Interviewer: An aspartate sits beside an isoleucine on a loop of our target, a DUF1697 domain-containing protein, and a 71-residue minibinder is modelled against that site.

The target sequence is: MEHIILLRGVTPNGKNAIPKMSYLVDILTEAGFQQVRTYIQSGNIILESNLSLEEIREQVHTLIKEKIGADLKIIIKNKDIFKNIVQENPFGEHYLYDRVHVIFYQEPIQSLPLEKLKIDYGEEEICVGNHCLYLYLPRTAKQKKLNTNYLEKLFNVDLTMRKLNVVEKLLSK

The starting binder is: QNELFREFQRFLKRATPKNARSARQEAQSFIRQARRELREARKSGDKKKAAQYEQVAKLMFLEAYKFFASQ

Modelled complex:
């Protein structure tokens, strides 16, 4: 079964940097994961495994911490869920595609306290998807409030964000 | 009486799994329209209309979530 793994909190430098993505591929392959590949420096991993999602999350987190030293939270979903996320984008022709973002979380959507969201974020918009939250973040927004920091505090849940076009390119890898 | 909300409810009754992407886009359009009415009411100082559309936008958001999460 093919999975996509999103590393939360990768930085370009410092403790939570991943200096070589090829080394990340090597340590995961040595651990028995199949067809391991990465996309861009933000920490997007594609692999095959028959382990449970929880087992994969635990092993990947441990390997990265022990072999690389970074302490990164892991969000993992089957590749088919990412396909649905791209197909179910609620922001149509009146939106700039490159300004659509996806918020990922590991918890079930029913456990997120969505009632805490504000009704109006000005030019910024949020829409609940089946597997994610979609954000529209136009560069011209006068108030810039919707981000992972704000939503993590609001929901008390670890989140990560990717641009929708990055998610789309992950599906082609 | 909120006609936009009644239109939204009729729309949701007709939505099917085959039309999920377009239905989600249309649901977002309804929510955007309710939010636009809310902003206009606040600018004009119409507190009753603002309270009405604040509730409408909130209910639309929650109903859309419940509908699409059940798919």
């Amino acid at each position: 079964m093919e999975h996509i793994i999103l590393l939360r909190g990768v930085t370009p430098n410092g403790k939570n940097a991943i200096p070589k993505m090829s080394y990340l591929v090597d340590i995961l392959t040595e651990a028995g994961f199949q067809q391991v590949r990465t996309y861009i420096q933000s920490g997007n991993i594609i692999l095959e495994s028959n382990l449970s999602l929880e087992e994969i999350r635990e092993q990947v987190h441990t390997l990265i911490k022990e072999k690389i030293g970074a302490d990164l939270k892991i969000i993992i979903k089957n590749k088919d869920i990412f396909k649905n996320i791209v197909q179910e984008n609620p922001f149509g022709e009146h939106y700039l595609y490159d300004r659509v973002h996806v918020i990922f979380y590991q918890e079930p959507i029913q456990s997120l306290p969505l009632e805490k969201l504000k009704i109006d974020y000005g030019e910024e918009e949020i829409c609940v998807g089946n597997h994610c939250l979609y954000l529209y973040l136009p560069r011209t927004a006068k108030q810039k409030k919707l981000n992972t920091n704000y939503l993590e505090k609001l929901f008390n849940v670890d989140l990560t964000m990717r641009k929708l076009n990055v998610v789309e390119k992950l599906l082609s890898k | 009486q909120n006609e936009l909300f009644r239109e939204f409810q009729r729309f949701l009754k007709r939505a099917t799994p085959k039309n999920a992407r377009s239905a989600r886009q249309e649901a977002q359009s309804f929510i955007r329209q309710a939010r636009r009415e809310l902003r206009e009411a606040r600018k004009s100082g119409d507190k009753k209309k603002a309270a009405q559309y604040e509730q409408v936008a909130k209910l639309m958001f929650l109903e859309a979530y419940k509908f699409f999460a059940s798919q």

How do they meet?

Designer: Every structure here is predicted, and every verdict on binding is computed from those structures, not measured. The binder's second helix runs from the target's Q87 and P90, past Y95 and E125, to that loop pair, I119 and D120. Its third helix lies against a nonpolar patch that includes the target's L114, L117 and V128.

Interviewer: The first step is R to E at binder position 42. Stronger binder, weaker binder, or no change?

Designer: A weaker binder, by prediction. R42, in the second helix, only grazes the target's D120, yet with glutamate the binder has no reliable placement. Repulsion between two negative side chains is a plausible cause. The starting design remains the running best.

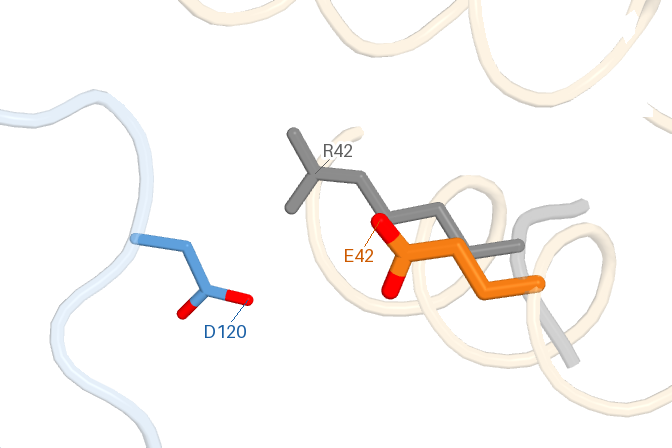
R to E at binder position 42 near target D120, with the old side chain gray, the new one orange and target residues blue. These views use one predicted model apiece and draw its polar contacts as dashes; the discussion ignores those that don't recur across predictions.

Interviewer: After L to Y at position 38, does the binder hold the target more or less avidly?

Designer: Apparently neither; predicted binding looks unchanged. Leucine, on the second helix, just brushes the target's I119, and the larger tyrosine rests against it. The closer contact brings no evident benefit, so leucine stays.

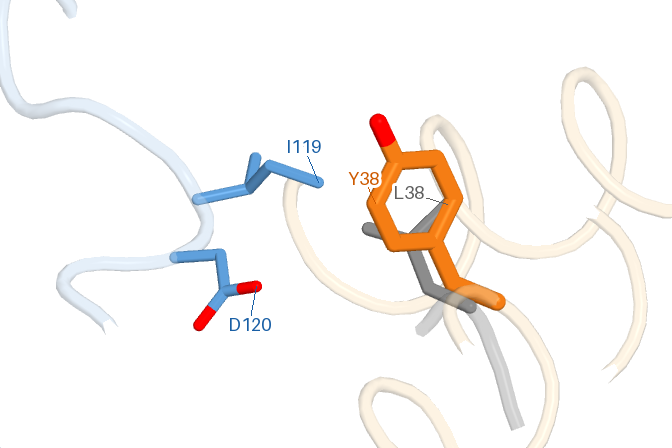
L to Y at binder position 38, with target I119 and D120.

Interviewer: Does R to K at position 35 reduce binding?

Designer: Yes, it is predicted to. R35, in the second helix, hydrogen-bonds to the backbone of the target's I119, while lysine leaves the modelled docking uncertain. Both are positive, so arginine's reach or its broad, flat tip may matter beyond charge. R35 is kept.

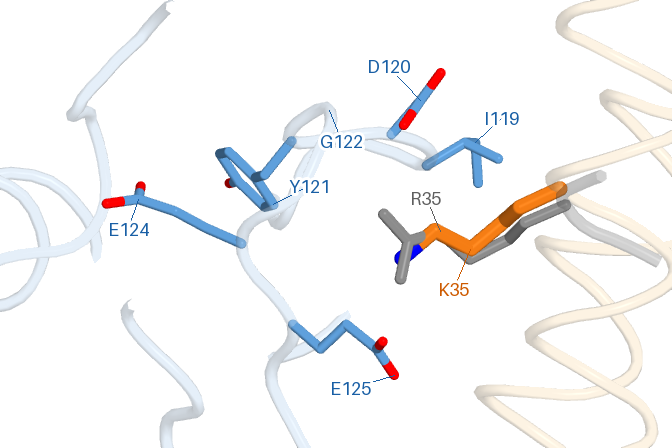
R to K at binder position 35, with target residues including I119, D120 and E125.

Interviewer: Rate Q to S at position 25: helps, hurts, or neutral?

Designer: It hurts predicted binding. Q25, on the second helix, hydrogen-bonds to the target's N89 backbone and lies against P90. With serine, no dependable arrangement emerges, perhaps because it is too short to span that gap. Glutamine stays.

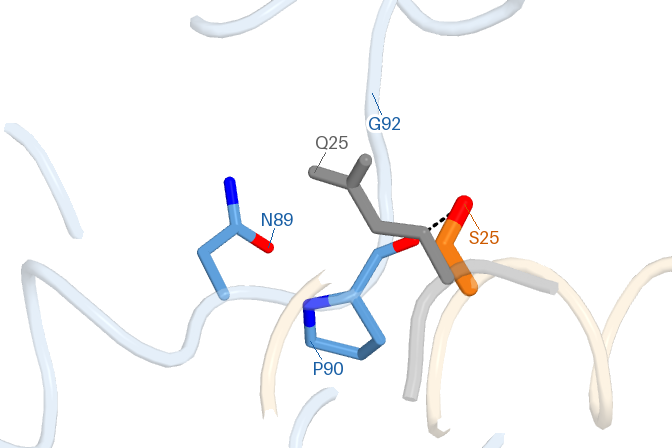
Q to S at binder position 25, with target N89, P90 and G92.

Interviewer: Does A to H at position 69 push affinity up or down?

Designer: Up, in the prediction. Alanine, near the end of the third helix, hardly reaches the target's N130. Histidine settles against V128 and N130 and hydrogen-bonds to the G129 backbone. A polar ring seems to suit this junction of strand and loop, and the mutation enters the running best.

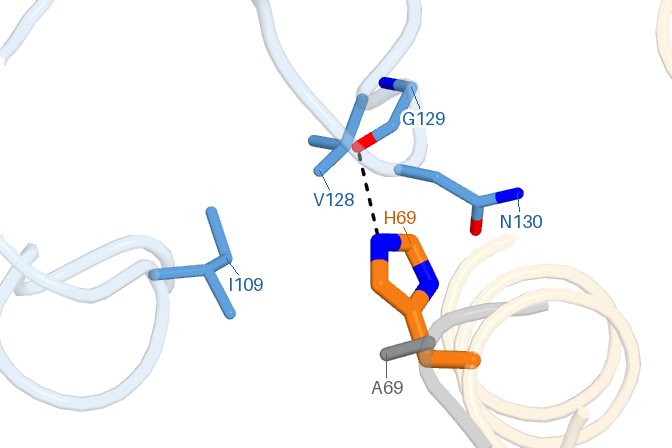
A to H at binder position 69, with target I109, V128, G129 and N130.

Interviewer: Where does R to K at position 21 belong: stronger, weaker, or no change?

Designer: No change in computed binding. Either side chain, early in the second helix, leans on the target's Q87, so the two appear interchangeable here. The running best keeps arginine.

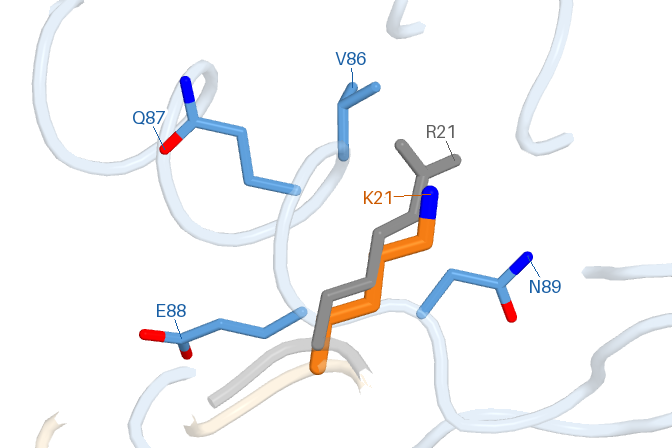
R to K at binder position 21, with target V86, Q87, E88 and N89.

Interviewer: After F to I at position 61, does it bind more or less avidly?

Designer: More avidly, the prediction suggests. Phenylalanine, in the third helix, sits against the target's L117 and V128, whereas isoleucine only skims I119. The binder's R24 also loses its hydrogen bond to the target's N130. These contacts don't explain the gain, but I61 is carried forward.

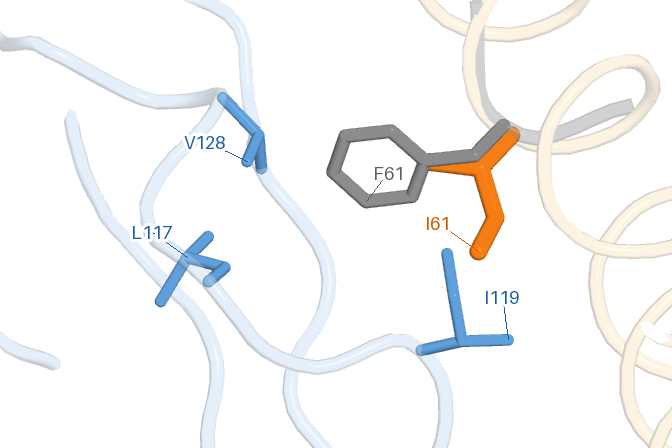
F to I at binder position 61, with target L117, I119 and V128.

Interviewer: Does S to L at position 29 reduce binding?

Designer: No, it greatly increases predicted binding. Serine, on the second helix, has no consistent partner, while leucine nestles against the target's H94 and Y95. Their rings probably favor a sizeable nonpolar neighbor. The binder's R32 also regains a hydrogen bond to Y95, seen in the starting design, and its R35 now contacts the target's D120. L29 joins the running best.

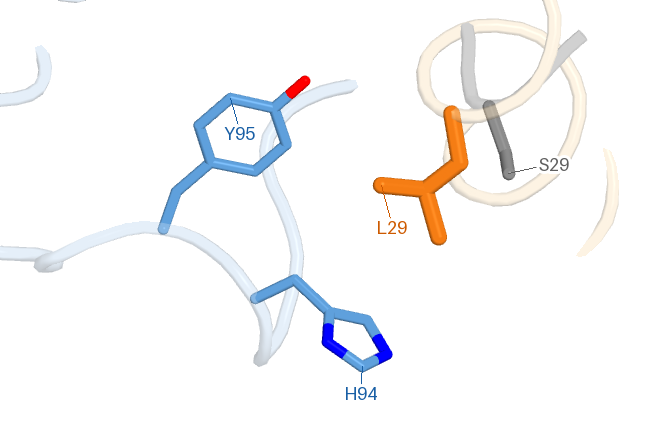
S to L at binder position 29, with target H94 and Y95.

Interviewer: Is R to Y at position 24 helpful, harmful, or neutral?

Designer: Very harmful to modelled binding. In the running best, R24 on the second helix lies against the target's E88. With tyrosine, the binder cannot be placed with confidence. A flexible, positive side chain may fit beside that glutamate better than a rigid, neutral ring. R24 remains.

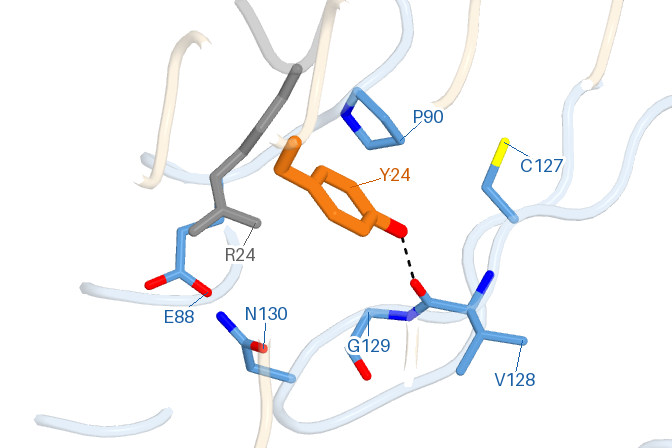
R to Y at binder position 24, with target residues including E88, P90, V128 and N130.

Interviewer: Which way does R to Y at position 35 move affinity?

Designer: Far down, by prediction. Tyrosine preserves the hydrogen bond to the target's I119 backbone, but leans on I119 instead of D120. The binder's R39 loses its salt bridge to D120 and its packing against D120 and G122. The binder's R42 picks up a salt bridge to D120 and its E54 meets I119, apparently without compensating. Since lysine also fares worse, this position seems to need arginine's shape and charge together, and arginine stays.

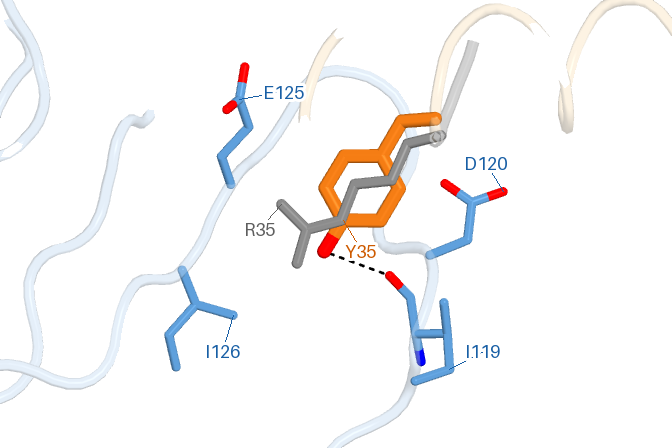
R to Y at binder position 35, with target I119, D120, E125 and I126.

Interviewer: Now L to Y at position 38 again, on the current running best. Stronger, weaker, or no change?

Designer: No change is predicted. Tyrosine turns leucine's glancing contacts with the target's I119 and D120 into fuller ones, but again more contact doesn't make a better design. Leucine is retained.

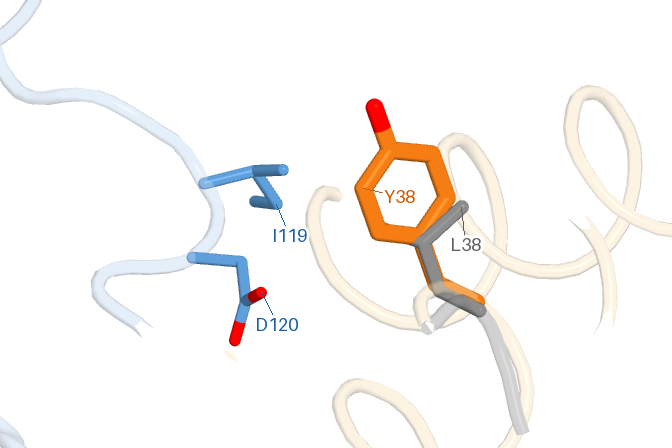
L to Y at binder position 38, beside target I119 and D120.

Interviewer: With L to A at position 29, is binding more or less avid?

Designer: Much less avid, as modelled. Alanine gives up leucine's hold on the target's H94 and Y95. The binder's R32 loses its hydrogen bond to Y95 and its packing against E125, and its R35 comes away from D120, although its H69 gains a hydrogen bond to the N130 backbone. Like serine, alanine is probably too small to reach the rings. L29 stays.

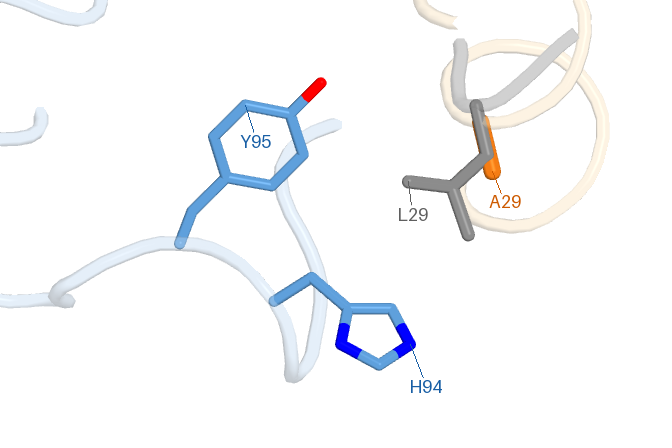
L to A at binder position 29, with target H94 and Y95.

Interviewer: Does Q to R at position 28 reduce binding?

Designer: Yes, predicted binding falls sharply. Q28, on the second helix, fits against the target's P90 and F91 and hydrogen-bonds to E125. Arginine might seem a natural partner for that glutamate, but it yields no trustworthy complex. It may be too bulky for the space, and glutamine is kept.

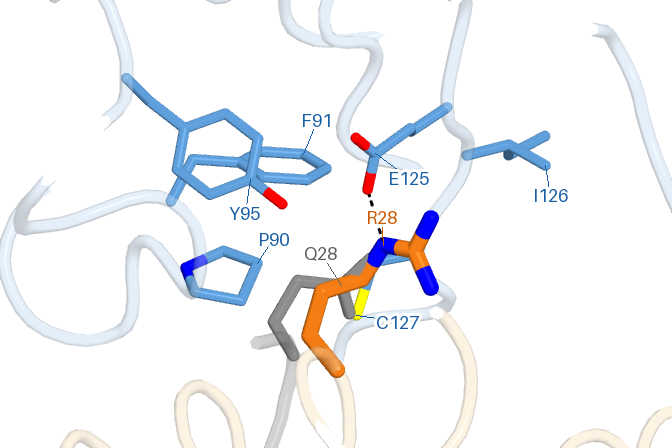
Q to R at binder position 28, with target residues including P90, F91 and E125.

Interviewer: How does S to Q at position 22 rate: helps, hurts, or neutral?

Designer: Neutral, by computation. Neither residue makes lasting contact with the target from this spot on the second helix. Elsewhere, the binder's Y65 gains contact with the target's L114, while its H69 loses a hydrogen bond to N130. Serine remains.

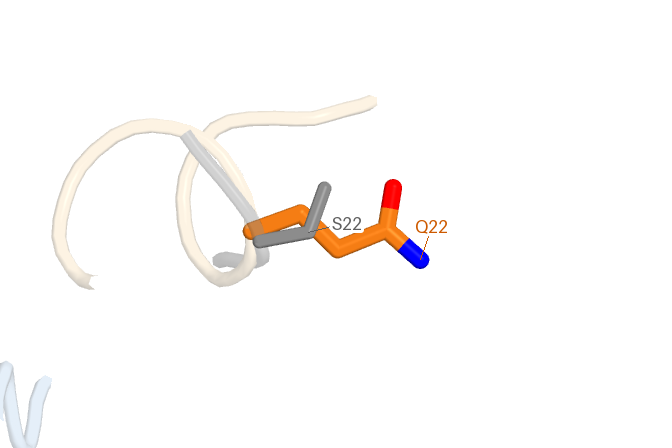
S to Q at binder position 22, with no target residue near enough to draw.

Interviewer: In your opinion, does R to E at position 39 send affinity up or down?

Designer: Steeply down, in the prediction. R39, on the second helix, lies along the target's D120 and G122, forming a salt bridge with the first and a hydrogen bond to the backbone of the second. Glutamate holds none of these contacts, and the binder's R35 also stops resting on D120. The aspartate likely repels it, so R39 stays.

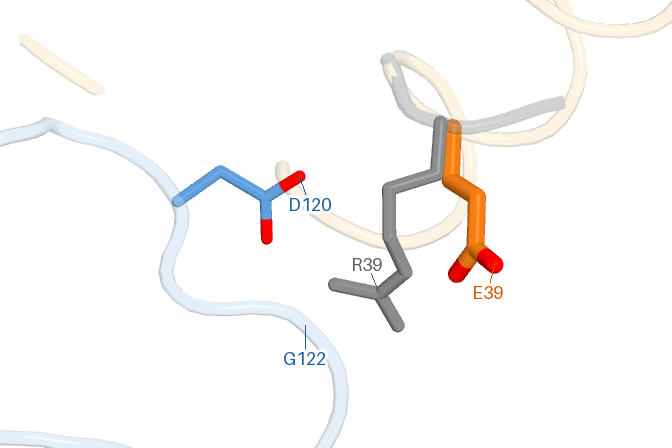
R to E at binder position 39, with target D120 and G122.

Interviewer: Which design comes out best overall?

Designer: The one carrying A to H at position 69, F to I at position 61 and S to L at position 29. It is predicted to bind far better than the start, with a confidently modelled interface.

Its sequence is: QNELFREFQRFLKRATPKNARSARQEAQLFIRQARRELREARKSGDKKKAAQYEQVAKLMILEAYKFFHSQ

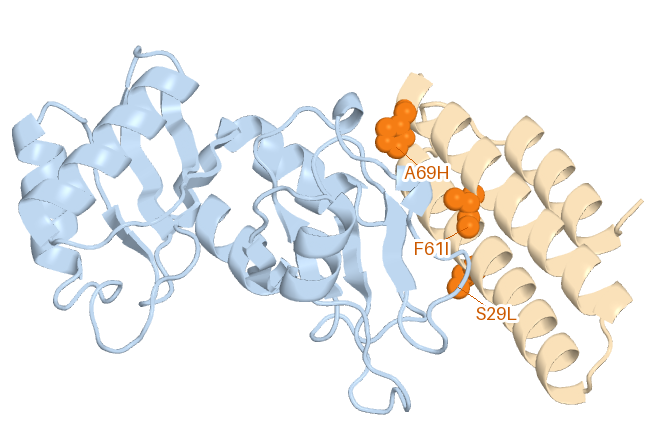
The whole final complex, with the target pale blue, the binder pale orange and the side chains that differ from the start as orange spheres.

Interviewer: So what does this target want from a binder?

Designer: The predictions favor a second helix that carries most of the interface. That means arginines at 35 and 39 for the target's D120 loop, leucine at 29 against H94 and Y95, glutamines at 25 and 28 for hydrogen bonds to the N89 backbone and E125, and arginine at 24 beside E88. The binder's R32 links the target's Y95 and E125, though no step tests it. On the third helix, they favor histidine at 69 for the target's G129 and N130, and isoleucine over phenylalanine at 61, for reasons that remain unclear.

They argue against glutamate at binder positions 39 or 42, near the target's D120, small side chains at 25 or 29, arginine at 28, tyrosine at 24 or 35, and even the conservative lysine at 35.